User: How does this 63-residue minibinder sit on its target, a bacterial DUF4178 domain-containing protein?

Target: MTAFMQSYQSFTKKELVAIVHSIPLGRESGGMMMELKLVKNGRIESAQEFMIKGDQWSIEGDILKWKDWLNFLGLHTMYNLSRVRGRYVDTQEEIQNTPTVYSLVDKEKDPVWRWLHKYGHKLPFITAVYGNTVFTYPSEEKTYEIYVTTSGFMLQVEEK

Starting design: MKELDELLSDDEVFEYLEAYGFGPENDPREIVEVIRILAEKSKNPAMAKFLRLVADQIEKKLQ

Model: Its third helix lies along a hydrophobic patch, with Phe50 nestled among target Leu64, Trp66, Met78, Leu116, Leu123 and Ile126. Its first helix covers target Trp115 and the stretch from Lys122 to Phe125. All structures and binding effects here are computed predictions, not laboratory measurements.

User: What happens with binder mutations Gly23 to Pro and Ile58 to Leu?

Model: They are predicted to diminish binding. Ile58 touches target Leu70, Leu73 and Leu75, whereas the differently branched leucine reaches only Leu70. Beside the new proline, binder Pro24 loses target Trp69, so either mutation could be responsible.

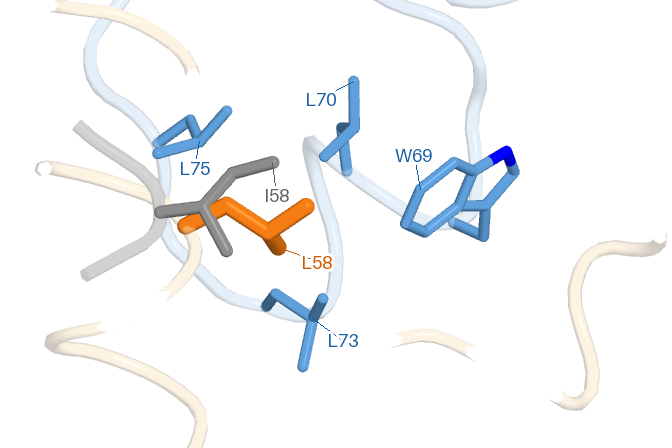
Ile58 to Leu, old side chain gray and new orange, with target Trp69, Leu70, Leu73 and Leu75 in blue. In every panel, a dashed line is a polar contact in that particular model; the description keeps to bonds found in a majority of the models.

User: What about Phe14 to Arg, Ile31 to Lys and Leu53 to Phe?

Model: The modelled interaction gets much weaker, with no reliable placement. Charges probably suit the surfaces Phe14 and Ile31 cover poorly, including target Trp115 and Trp69.

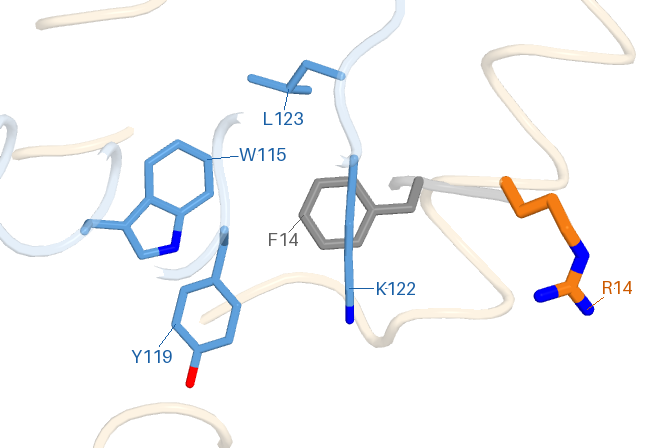
Phe14 to Arg, overlaid on the earlier pose near target Trp115 and Lys122.

User: Leu17 to Lys, Lys49 to Leu and Phe50 to Pro?

Model: Predicted binding diminishes sharply, and docking becomes uncertain. Proline removes the central aromatic ring and may disrupt the helix, while Lys17 would bring charge to target Pro124 and Phe125.

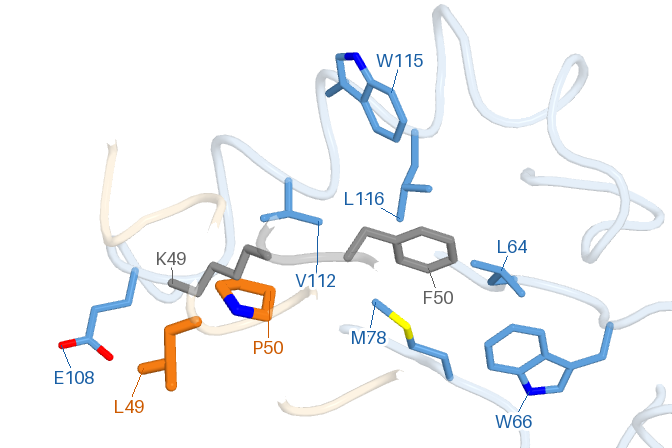
Phe50 to Pro and Lys49 to Leu, overlaid on the earlier pose near target Trp66 and Glu108.

User: Phe14 to Asp and Lys61 to Leu?

Model: The modelled interaction gets weaker. Asp14 forms a salt bridge with target Lys122 but gives up Trp115 and Leu123. Leu61 meets target Leu73 but loses the hydrogen bond to Gly74's backbone, and the binder shifts.

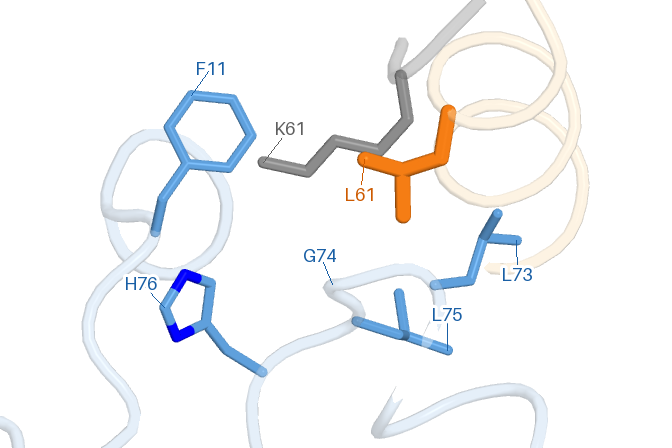
Lys61 to Leu beside target Leu73, Gly74 and Leu75.

User: Ala46 to Val and Phe50 to Lys?

Model: This pair is predicted to diminish binding greatly. The candidate finds no convincing position, plausibly because burying lysine in Phe50's hydrophobic pocket is costly.

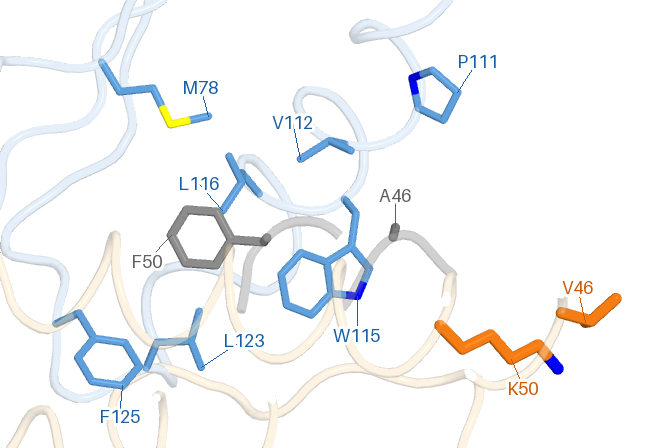
Phe50 to Lys and Ala46 to Val, overlaid on the earlier pose near target Val112 and Leu116.

User: Glu33 to Arg and Ser42 to Ala?

Model: These are predicted to boost binding, and the candidate becomes the working design. Neither position steadily touches the target before or after, so contacts do not explain the gain.

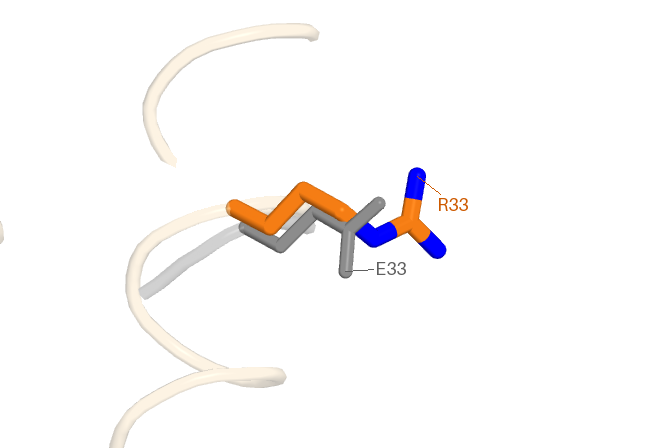
Glu33 to Arg, with no target residue close enough to draw.

User: From there, Asp11 to Glu and Leu53 to Lys?

Model: Predicted binding is essentially unchanged, so neither is kept. Lys53 still rests against target Met78, its hydrocarbon stem perhaps standing in for leucine.

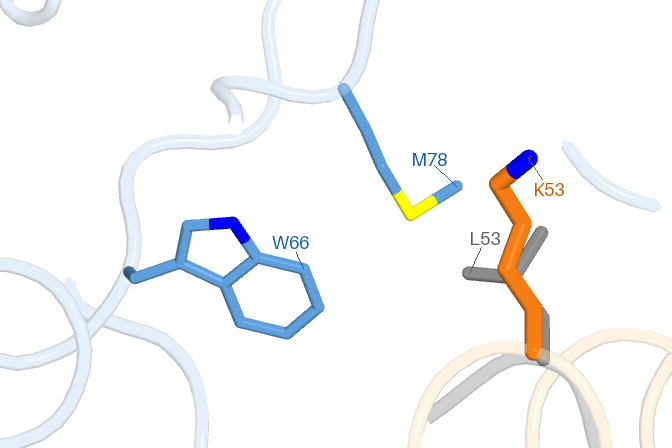
Leu53 to Lys beside target Trp66 and Met78.

User: Gly23 to Phe, Leu53 to Ile and Ile58 to Val?

Model: The modelled interaction gets weaker. Ile53 retains target Met78, but the shorter Val58 loses target Leu70 and Leu73, and Phe23 adds no lasting contact.

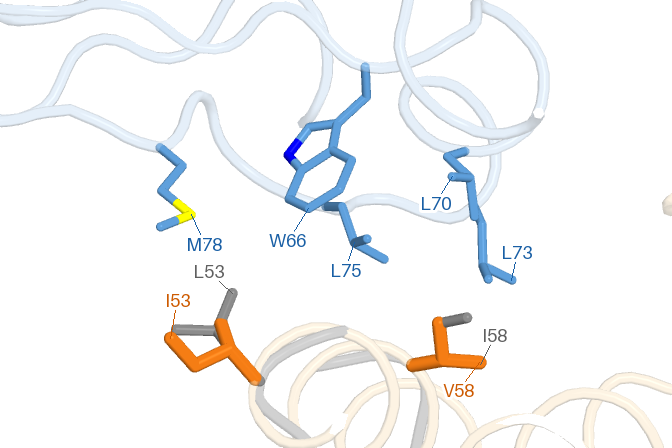
Ile58 to Val and Leu53 to Ile near target Leu70, Leu75 and Met78.

User: Gly23 to Phe with Ile58 to Tyr?

Model: Predicted binding diminishes greatly. Tyr58 keeps isoleucine's partners, though binder Ile31 loses target Trp69. The contacts hardly explain so large a drop.

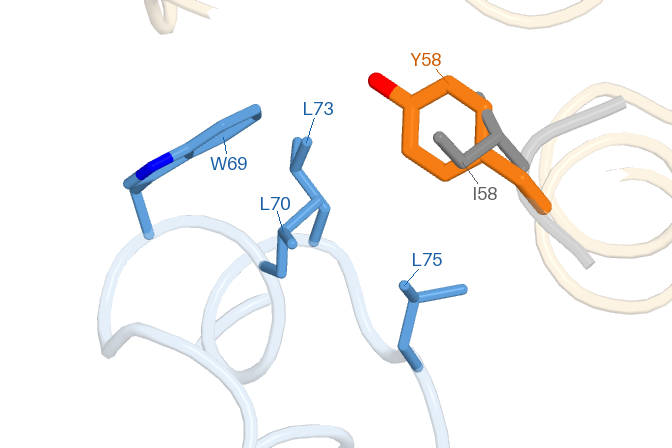
Ile58 to Tyr beside target Trp69, Leu70, Leu73 and Leu75.

User: Phe50 to Tyr and Ile58 to His?

Model: The modelled interaction gets far weaker, leaving the binder's position unresolved. Both mutations add polar groups at hydrophobic sites, where they may lack hydrogen-bond partners.

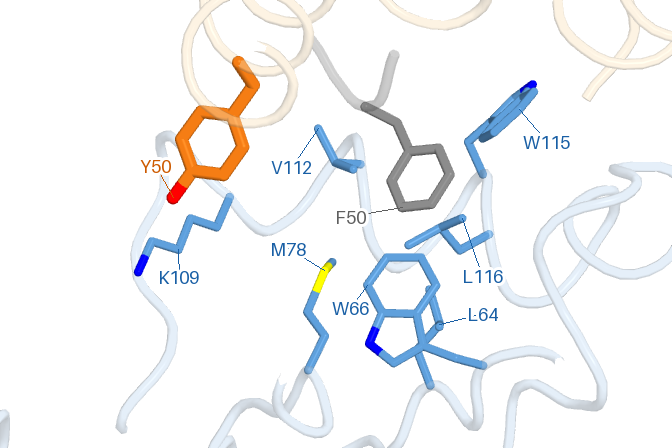
Phe50 to Tyr, overlaid on the earlier pose near target Leu64, Trp66 and Met78.

User: Leu17 to Lys and Ala46 to Pro?

Model: They are expected to diminish binding severely, and no dependable complex emerges. Lysine again replaces a nonpolar contact, while proline could distort the helix where Ala46 meets target Val112 and Trp115.

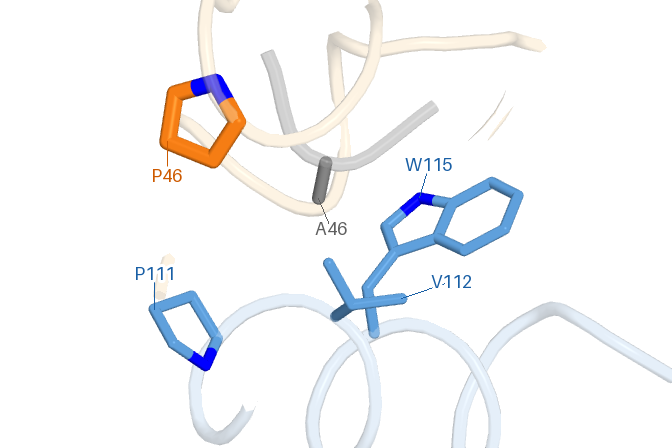
Ala46 to Pro, overlaid on the earlier pose near target Pro111, Val112 and Trp115.

User: Phe14 to Ile and Met47 to Trp?

Model: The computed interaction gets much weaker. Trp47 gains target Leu123, but Ile14 loses both it and Trp115, and binder Ala46 also parts from Trp115. The missing ring, the added bulk or both may be responsible.

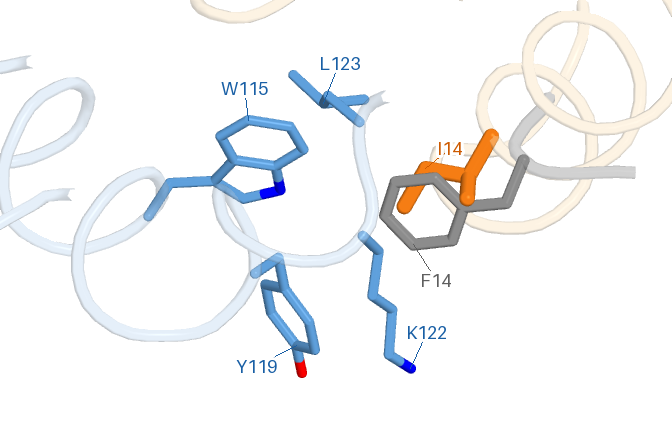
Phe14 to Ile near target Trp115, Lys122 and Leu123.

User: Met47 to Phe and Val54 to Thr?

Model: The modelled interaction gets stronger, and both join the working design. Phe47 keeps target Trp115, perhaps benefiting from ring-to-ring packing, although binder Phe50 loses that contact. Thr54, shaped like valine, retains target Trp66 and Phe125. Neither mutation can be credited alone.

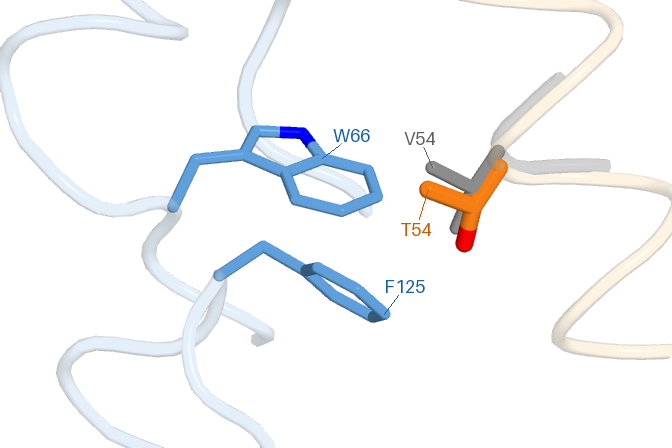
Val54 to Thr beside target Trp66 and Phe125.

User: Glu18 to Asn, Gln57 to Leu and Lys61 to Ala?

Model: Together they are predicted to boost binding, and all enter the working design. Unlike the glutamate, Asn18 hydrogen-bonds to target Lys122's backbone. Leu57 keeps target Leu75 and adds Trp66 and Met78, plausibly suiting this greasy surface better than glutamine. Ala61 gives up a hydrogen bond but sits against target Leu73 and Gly74.

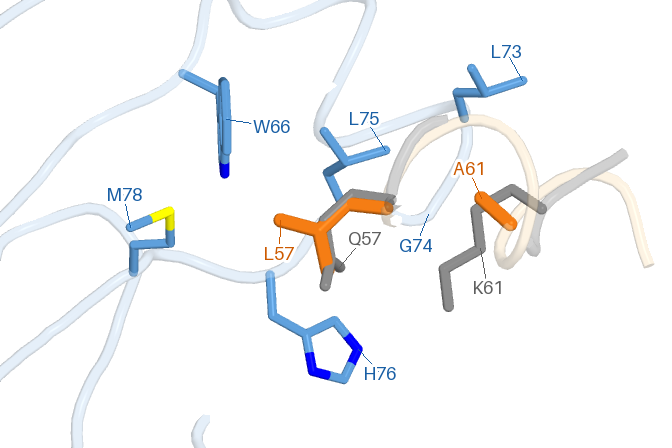
Lys61 to Ala and Gln57 to Leu near target Trp66, Gly74, Leu75 and Met78.

User: Phe14 to Tyr and Phe47 to Ile?

Model: Predicted binding diminishes. Tyr14 keeps target Lys122 but loses Trp115 and Leu123, perhaps to accommodate its hydroxyl. Ile47 still touches Trp115, though without a ring.

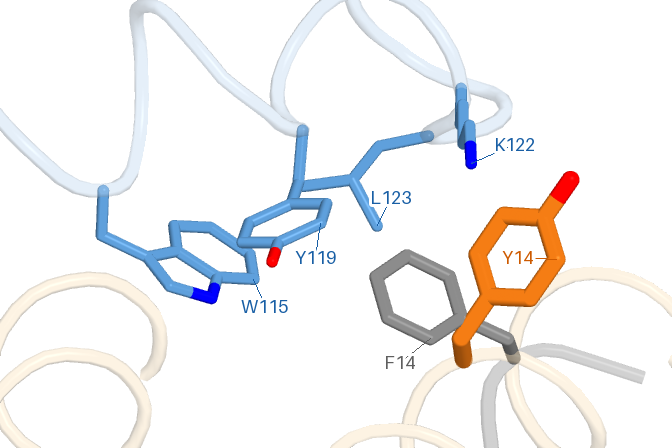
Phe14 to Tyr near target Trp115, Lys122 and Leu123.

User: Phe22 to Ile and Ala46 to Leu?

Model: The modelled interaction holds about level, so the working design stays. Ile22 adds target Trp69, and Leu46 trades target Trp115 for Pro111, suggesting some tolerance for nonpolar swaps.

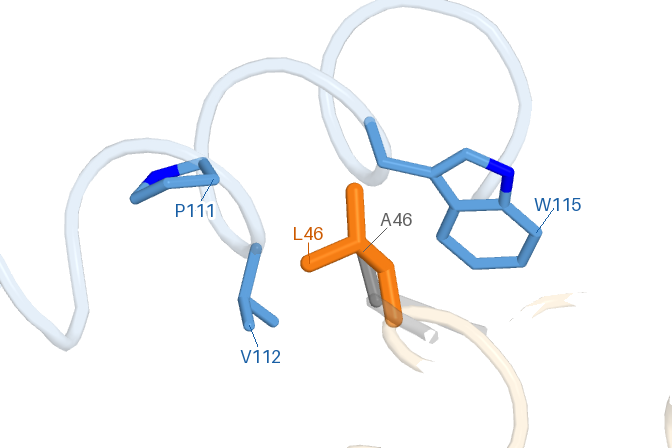
Ala46 to Leu near target Pro111, Val112 and Trp115.

User: Leu17 to Lys and Leu53 to Gln?

Model: Predicted binding diminishes steeply, with no trustworthy placement. The leucines being replaced touch target Pro124 and Met78, respectively. Because position 53 tolerates lysine in another candidate, Lys17 is the likelier cause, though it is never tried alone.

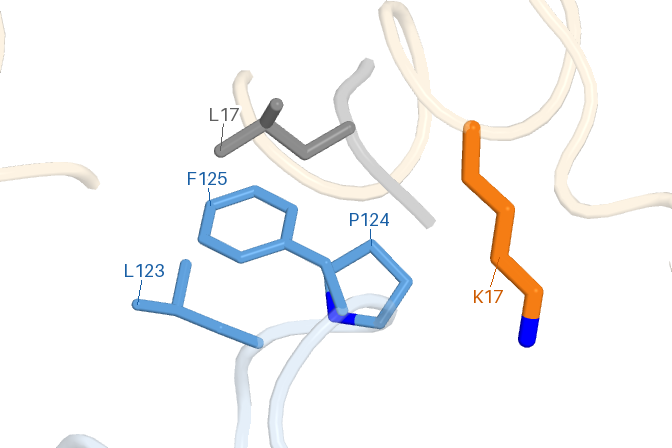
Leu17 to Lys, overlaid on the earlier pose near target Leu123, Pro124 and Phe125.

User: Which design comes out best overall?

Model: The working design, carrying Asn18, Arg33, Ala42, Phe47, Thr54, Leu57 and Ala61. Its modelled interaction is far stronger than the starting one, and its interface is confidently predicted.

Final design: MKELDELLSDDEVFEYLNAYGFGPENDPREIVRVIRILAEKAKNPAFAKFLRLTADLIEKALQ

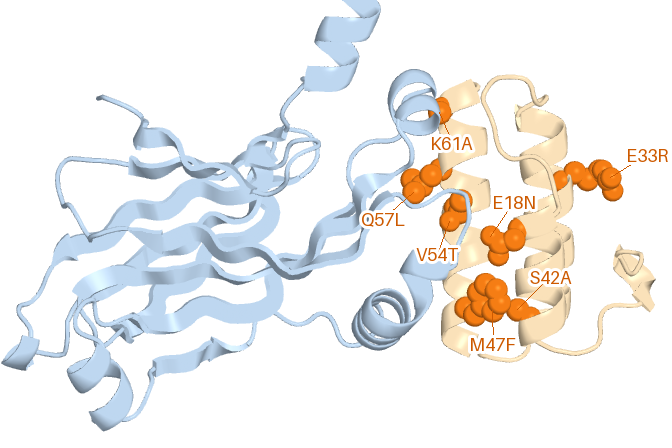
The final complex, target pale blue and binder pale orange, with mutated side chains as orange spheres.

User: What does this target want from a binder?

Model: The predictions favor closely fitted hydrophobic side chains: Phe50 in the central pocket, Phe14 against target Trp115 and Leu123, Leu17 beside target Pro124, and Ile58 against target Leu70 and Leu75. They also favor binder Phe47 with Thr54, Leu57 with hydrogen-bonding Asn18 and small Ala61, and Arg33 with Ala42 away from the interface, each supported only as a group. Binder positions 22, 46 and 53 appear more forgiving.

Although every candidate combines mutations, the predictions argue against charges at binder positions 14, 17, 31 and 50, prolines at 46 and 50, and even similar-looking replacements for Phe14, Phe50 or Ile58.